# Fitting a minibinder to a thioesterase domain

The site on this thioesterase domain-containing protein poses a mixed chemical problem. Its β-strands expose hydrophobic side chains among polar ones, with arginines and lysines close by, and any polar group that a binder covers must give up contact with water.

Target sequence: MPADKLAADKLKADGWKIAETTGFLSLIGPLWERLKDGSLELALITEDKHHNRRGLVQGGVIMTFADRACGMAARFVSGKPTLATVQLDTHFVEAGKIGEILTTRPRVVRSTRSLIFITTEVTVEKRCIAMANGVFKILKTES

Starting minibinder: MLDFDAMTDEELFELMKAGNRALASGDFSDDDALAFLESMDDLSDEEEDALGDRILEAARRLYQ

Predicted starting complex, target first:
């Protein structure tokens, strides 16, 4: 659709790049990422494939988006590649509409040697549509 | 100071969730959340790593 191309052009102009993904993330993607002021950000252009039965953005898409962003931030700050999600609390505040661009900028609120506590808001421009807070465990090297 | 060794895995997991909520909101009025976070600060690196492993295993066991 022309609207999708316009959204992609805006993201490119603002320094966003398509993230490398596989599997399920590629199915809901493309996901966009950037590093701004030392913080990782993630974006998703919402399309018809993301709708629920009411024509709004599926809650599962929002949850997957938030989980991916938090996991990226946890790996970024810890420098460790292998993490397990222990918990991800998600609060749906407002509906997302198809065609809107979701953005999120996860914030590490506490990091210990093996646990990382992260919160993030999923927004459309300045409108918060969901909040997520997660706990991630840094896994020991398995080999 | 909480004695994590005296707690069940379920009790520990609920305390971790309370701590997570407090960190996310910035509201530390929940005594359980505050006690968890303060007790975690007193752990050595090795004790903290073991606690984290236990929390992860508790999550896996509770949701099987």

All structures and effects here come from comparing computer predictions, and none is measured. The binder has 64 residues, so every higher residue number belongs to the target.

At the start, helix 1 lies across the strands, helix 2 reaches Arg110 and Phe117, and helix 3 meets the Thr112–Ser114 loop, Lys137 and Lys140. Each trial alters the parent sequence, meaning the best design so far, and only improvements are carried forward. Substitutions come in pairs, so their separate effects can only be inferred.

## The loop and neighboring strands

In our computational screen, p.Lys17Gln/p.Glu48Tyr is predicted to weaken binding. In the parent sequence, Lys17 rests against Gln87, while Glu48 hydrogen-bonds to Thr112 and Ser114. The variant cannot be placed reliably, but a bulky ring may suit this polar loop poorly.

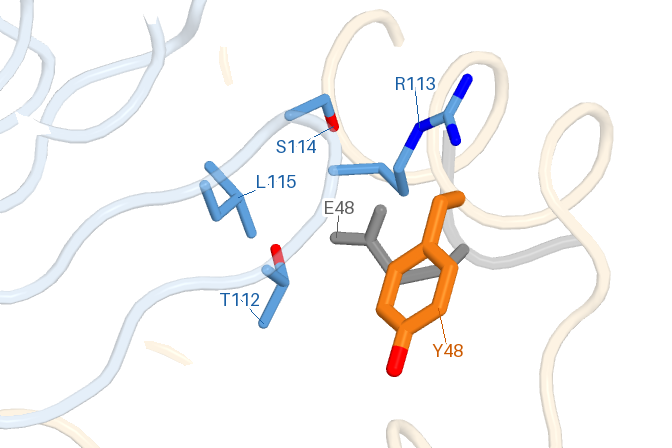
Substitution p.Glu48Tyr, with the old side chain gray, the new one orange and target residues Thr112 to Leu115 blue. Each close-up shows one of several predicted models, with close polar atoms joined by dashes; the description keeps to bonds found in a majority of the models.

Applied to the parent sequence, p.Asp45Trp/p.Gly52Gln is expected to disfavor binding. Asp45 lies against Arg113, and Gly52 grazes Ser114, Leu115 and Lys137. Larger residues could crowd this close approach, though no dependable structure shows it.

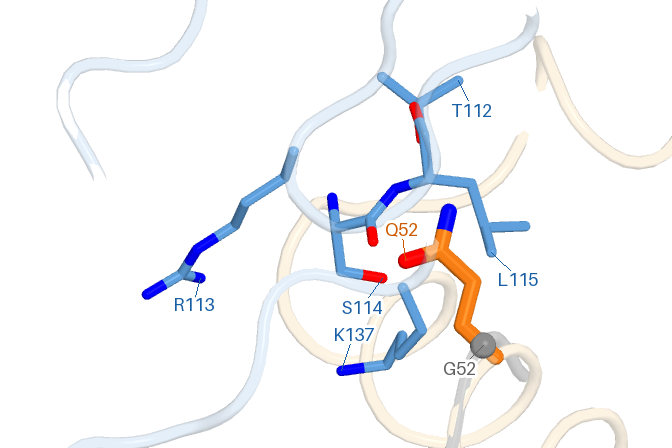
Substitution p.Gly52Gln, overlaid on the earlier design's pose, near target Ser114, Leu115 and Lys137.

The p.Phe13Leu/p.Glu48Asn variant is predicted to gain greatly in affinity and becomes the parent sequence. The shorter, neutral Asn48 keeps the loop hydrogen bonds, adds one from its backbone to Ser114 and touches Arg113. Leu13 gives up contact with Val86, but Met16 now reaches Val86 and Gln87, and Leu51 meets Leu115. A closer loop fit and this repacking may both contribute.

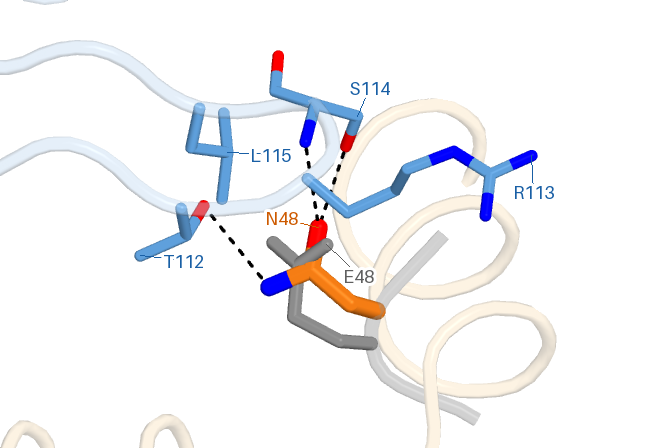
Substitution p.Glu48Asn beside target Thr112, Arg113 and Ser114.

In the screen, p.Leu23Ile/p.Leu56Gln is predicted to weaken binding sharply. Leu23 contacts Arg110 and Phe117, and Leu56 lies along Lys137. The variant's placement is uncertain, but altered branching or added polarity might disturb that packing.

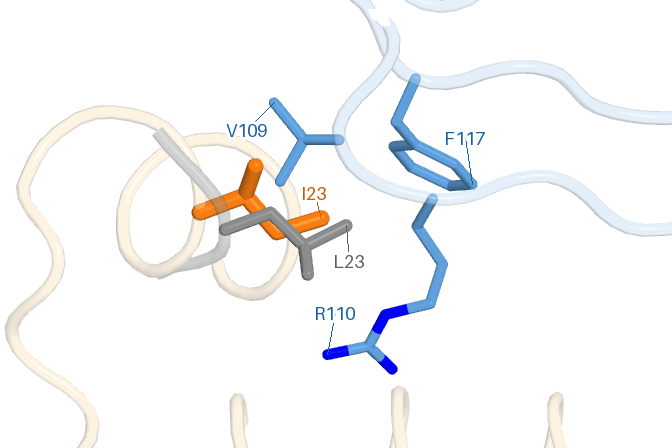
Substitution p.Leu23Ile near target Val109, Arg110 and Phe117.

Applied to the parent sequence, p.Leu13Tyr/p.Tyr63Asn favors predicted binding, and both substitutions are kept. Tyr13 only brushes Val86, and position 63 has no lasting contact before or after. Leu56 gains Val86, while Met16 loses Val86 and Gln87, and Asp45 loses a salt bridge to Arg113. These mixed changes do not readily explain the gain.

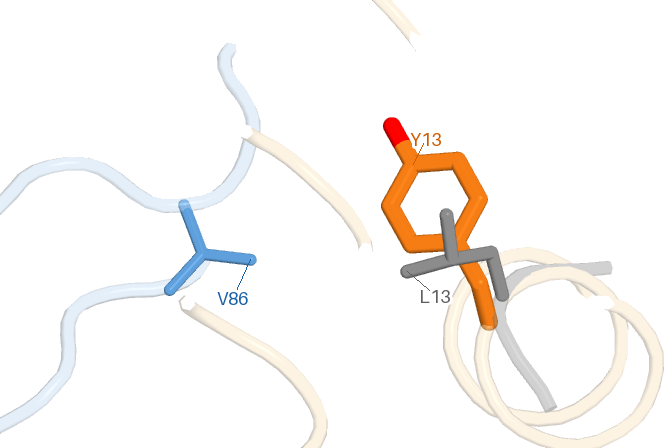
Substitution p.Leu13Tyr beside target Val86.

## The basic rim and the strand face

The p.Asp41Leu/p.Asp49Phe variant is expected to lose much of its affinity. Salt bridges from Asp41 to Arg110 and from Asp49 to Lys137 and Lys140 disappear. Leu41 still touches Arg110, and Phe49 meets Arg113, Ser114 and Lys140, but nonpolar contact apparently cannot replace charge pairing here.

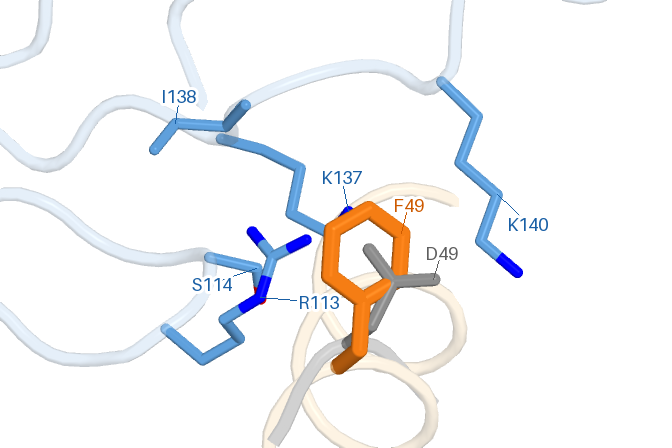
Substitution p.Asp49Phe among target Arg113, Ser114, Lys137 and Lys140.

The screen predicts weaker binding for p.Asn20His/p.Ala59Pro. Asn20 hydrogen-bonds to Gln87 and the Asn133 backbone, whereas His20 bonds to the Ile118 backbone, and nearby Ala24 changes partners. Pro59 loses a faint contact with Val86 and, lacking a backbone NH, may also destabilize helix 3.

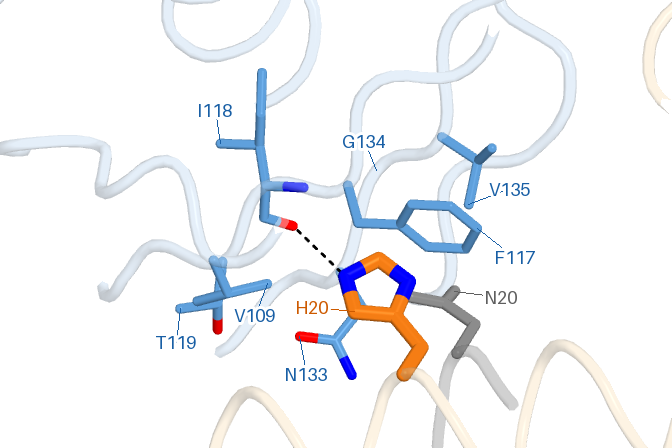
Substitution p.Asn20His near target Phe117, Ile118, Asn133 and Gly134.

Applied to the parent sequence, p.Ala24Glu/p.Asp53Glu strongly disfavors modelled binding. Glu24 still touches Asn133, and Glu53 retains the Lys137 salt bridge. Asn20 loses its bond to the Asn133 backbone, but the contacts otherwise offer little explanation for so large a drop.

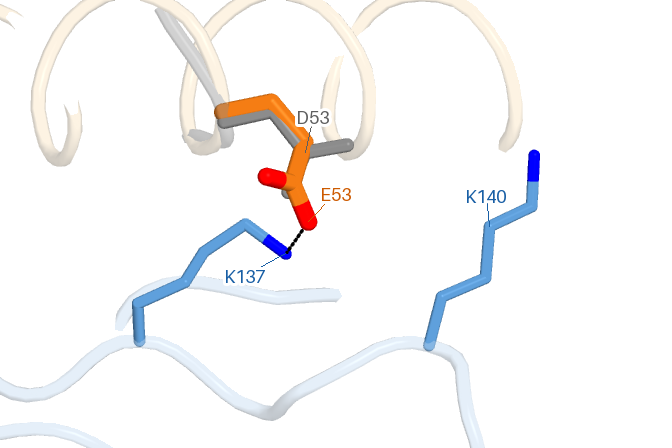
Substitution p.Asp53Glu beside target Lys137 and Lys140.

The p.Asn20Ser/p.Asp45Asn variant is predicted to lose affinity. Ser20 keeps only the Phe117 contact, probably being too short to reach Val135 or the former hydrogen-bond partners. Asn45 stays against Arg113 but lacks a complementary charge.

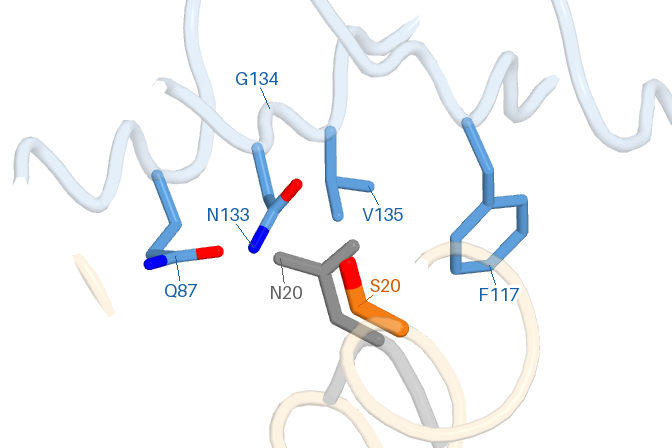
Substitution p.Asn20Ser near target Gln87, Phe117, Asn133 and Val135.

In our screen, p.Ala18Gln/p.Asn20Leu is predicted to strengthen binding, and the pair joins the parent sequence. Leu20 gives up asparagine's hydrogen bonds and covers Phe117, Asn133, Gly134 and Val135. Tyr13 gains a hydrogen bond to Gln87, and Met16 reaches Phe117. Position 18 stays out of the interface, so hydrophobic fit at 20 is a plausible explanation, although it is not tested alone.

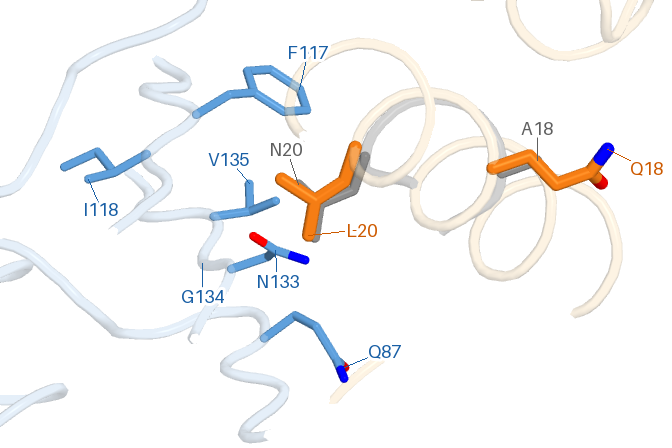
Substitutions p.Ala18Gln/p.Asn20Leu with target Phe117, Asn133, Gly134 and Val135.

## Around Phe117 and Arg110

Applied to the parent sequence, p.Met16Lys/p.Asp53Glu is computed to disfavor binding heavily. Met16 covers Phe117 and Val135, where burying a lysine's charge would probably be costly, though the variant yields no trustworthy structure. Asp53, the partner of Lys137, is lengthened as in an earlier losing pair, so Glu53 may share responsibility.

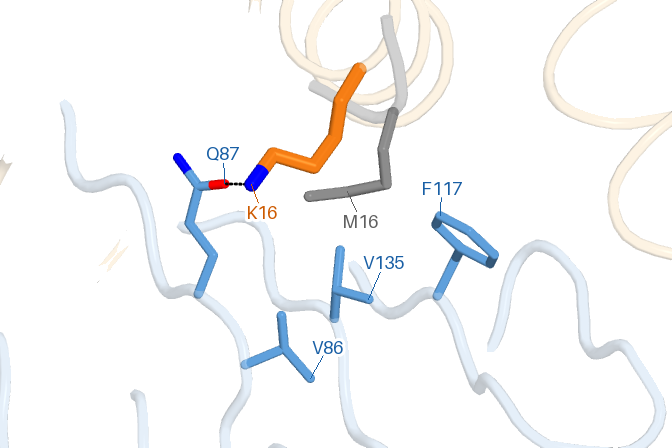
Substitution p.Met16Lys near target Val86, Gln87, Phe117 and Val135.

The p.Leu20Ile/p.Phe36Asp variant is expected to suffer a large loss of affinity. Ile20 misses Gly134, Met16 leaves Val135, and Tyr13 and Lys17 both release Gln87. Phe36 only skims Phe117, so an aspartate there may instead do harm by disrupting the binder's own packing.

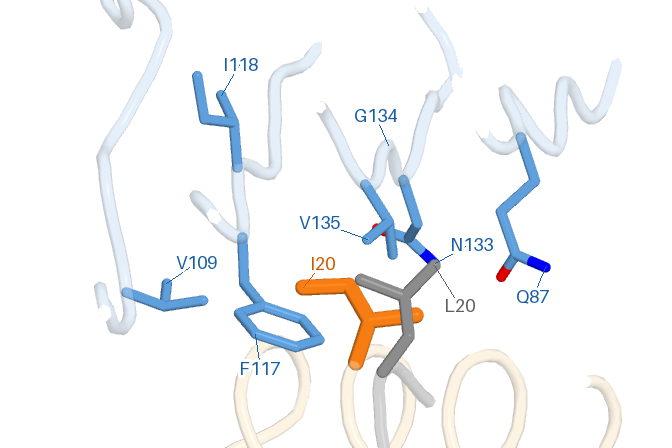
Substitution p.Leu20Ile over target Phe117, Asn133, Gly134 and Val135.

The screen predicts far weaker binding for p.Leu23Lys/p.Asp45Tyr. Leu23 nestles among Val109, Arg110 and Phe117, and Asp45 adjoins Arg113. The new arrangement is unresolved, but adding a positive charge and removing a negative one probably suits these arginines poorly.

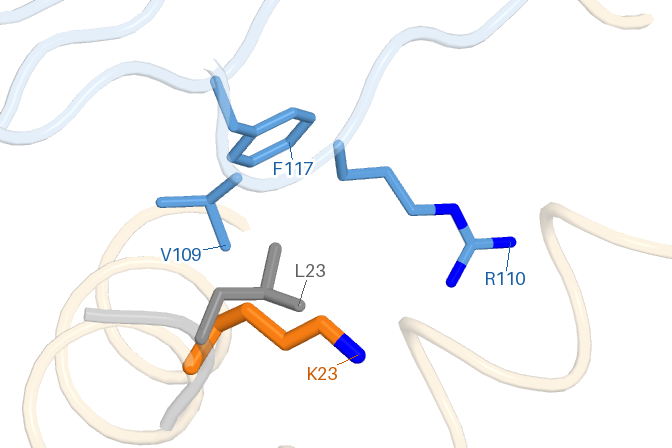
Substitution p.Leu23Lys near target Val109, Arg110 and Phe117.

Introduced into the parent sequence, p.Asp41His/p.Asn48Leu strongly disfavors predicted binding. No reliable complex emerges. Histidine lacks the negative charge that pairs with Arg110, and a leucine side chain cannot hydrogen-bond to Thr112 or Ser114, so both polar anchors are probably compromised.

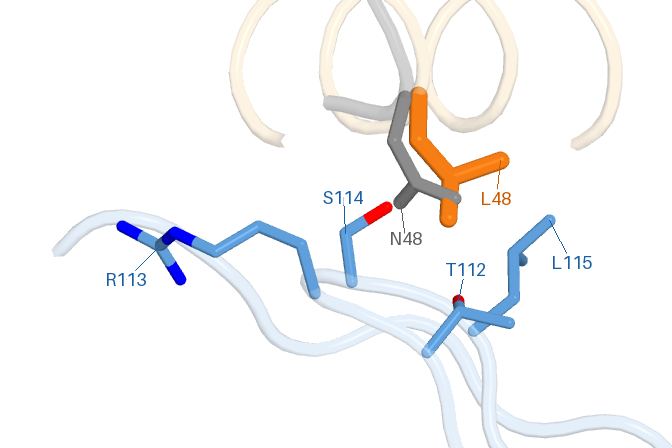
Substitution p.Asn48Leu, overlaid on the earlier design's pose, beside target Thr112 to Leu115.

The p.Leu23Phe/p.Leu37Met variant is predicted to lose affinity steeply. Phe23 keeps leucine's neighbors, Val109, Arg110 and Phe117, while Met37 firms up a marginal contact with Arg110. The contacts do not explain the loss, although the ring may be an awkward shape for this spot.

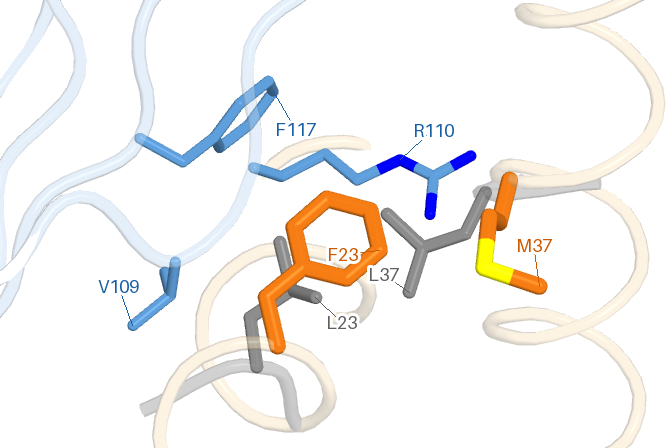
Substitutions p.Leu23Phe/p.Leu37Met with target Val109, Arg110 and Phe117.

In the screen, p.Leu23Tyr/p.Asp41Glu is predicted to weaken binding greatly. Tyr23 touches the same residues as leucine, and Glu41 preserves the Arg110 salt bridge. With the partners unchanged, the cause is unclear, but both larger side chains might fit with more strain.

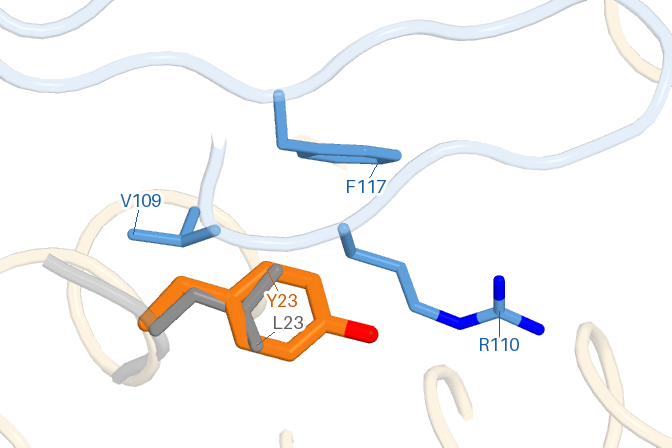
Substitution p.Leu23Tyr beside target Val109, Arg110 and Phe117.

Applied to the parent sequence, p.Lys17Arg/p.Leu23Ala is expected to disfavor binding strongly. Arg17 trades contact with Gln87 for a salt bridge to Asp89. The small Ala23 no longer reaches Arg110, and Met16, Leu20 and Met40 all lose Phe117. The new ion pair apparently cannot make up for that lost packing.

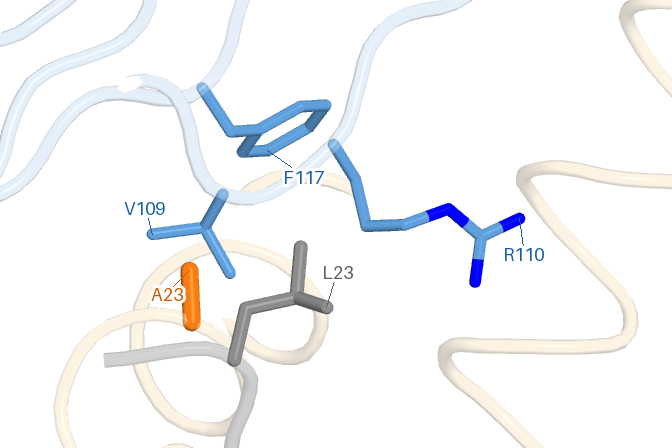
Substitution p.Leu23Ala near target Val109, Arg110 and Phe117.

## Helix 3 and the strand face

The p.Ala50Glu/p.Leu62Glu variant is predicted to gain affinity and becomes the parent sequence. Neither position holds a target contact before or after, though Met16 regains Gln87. Extra negative charge may complement the basic site from a distance, or the glutamates may suit the helix surface. The contacts do not settle this.

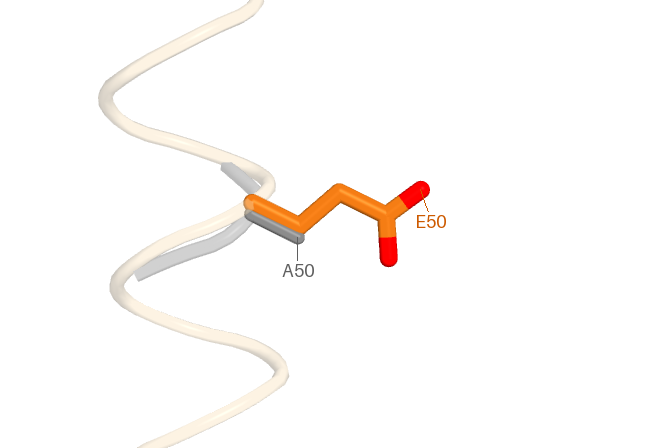
Substitution p.Ala50Glu, with no target residue close enough to be drawn.

Our screen predicts much weaker binding for p.Leu20Ile/p.Asp45Ser. Ile20 again misses Gly134, Ala24 loses Asn133, and Ser45 replaces a salt bridge to Arg113 with a hydrogen bond. Both trials containing Ile20 fare badly, suggesting that branching next to the backbone fits poorly there, although each includes a second substitution.

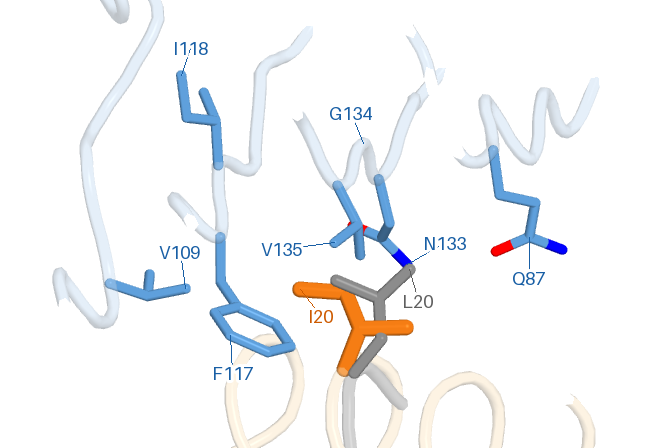
Substitution p.Leu20Ile near target Phe117, Asn133, Gly134 and Val135.

## The whole interface

The best design carries p.Phe13Tyr/p.Ala18Gln/p.Asn20Leu/p.Glu48Asn/p.Ala50Glu/p.Leu62Glu/p.Tyr63Asn. It is predicted to bind far better than the starting minibinder, with a confidently modelled interface.

Final sequence: MLDFDAMTDEELYELMKQGLRALASGDFSDDDALAFLESMDDLSDEENDELGDRILEAARRENQ

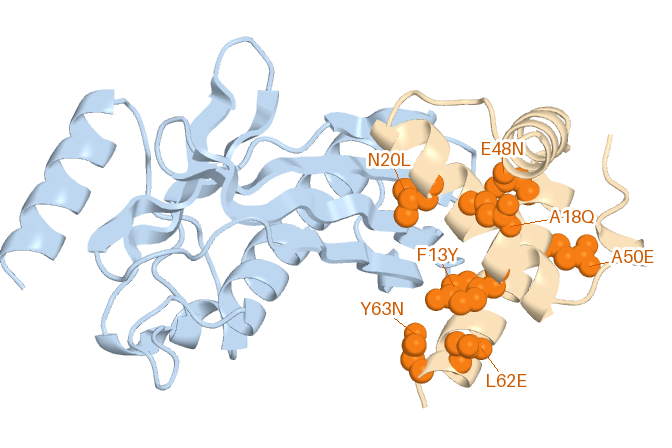
The final complex, with the target pale blue, the binder pale orange and side chains that differ from the start as orange spheres.

The predictions favor a hydrophobic center in which binder Met16, Leu20, Leu23 and Met40 surround target Phe117, with Leu56 nearby against Ala84, Val86 and Lys137. Shape appears to matter as much as hydrophobicity: leucine fares best at 20, and every pair that replaces Leu23 does far worse.

Around this center, they favor Asn48 hydrogen-bonding to Thr112 and Ser114, and Tyr13 bonding to Gln87. Short acidic side chains match the basic rim: Asp41 with Arg110, Asp45 with Arg113, Asp49 with Lys137 and Lys140, and Asp53 with Lys137. Polar or acidic residues suit the noncontacting positions 18, 50, 62 and 63.

With the caution that every substitution is tested in a pair, the predictions argue against placing charges in the hydrophobic center, crowding the loop with bulky residues, neutralizing or lengthening the interface aspartates, and putting proline in helix 3.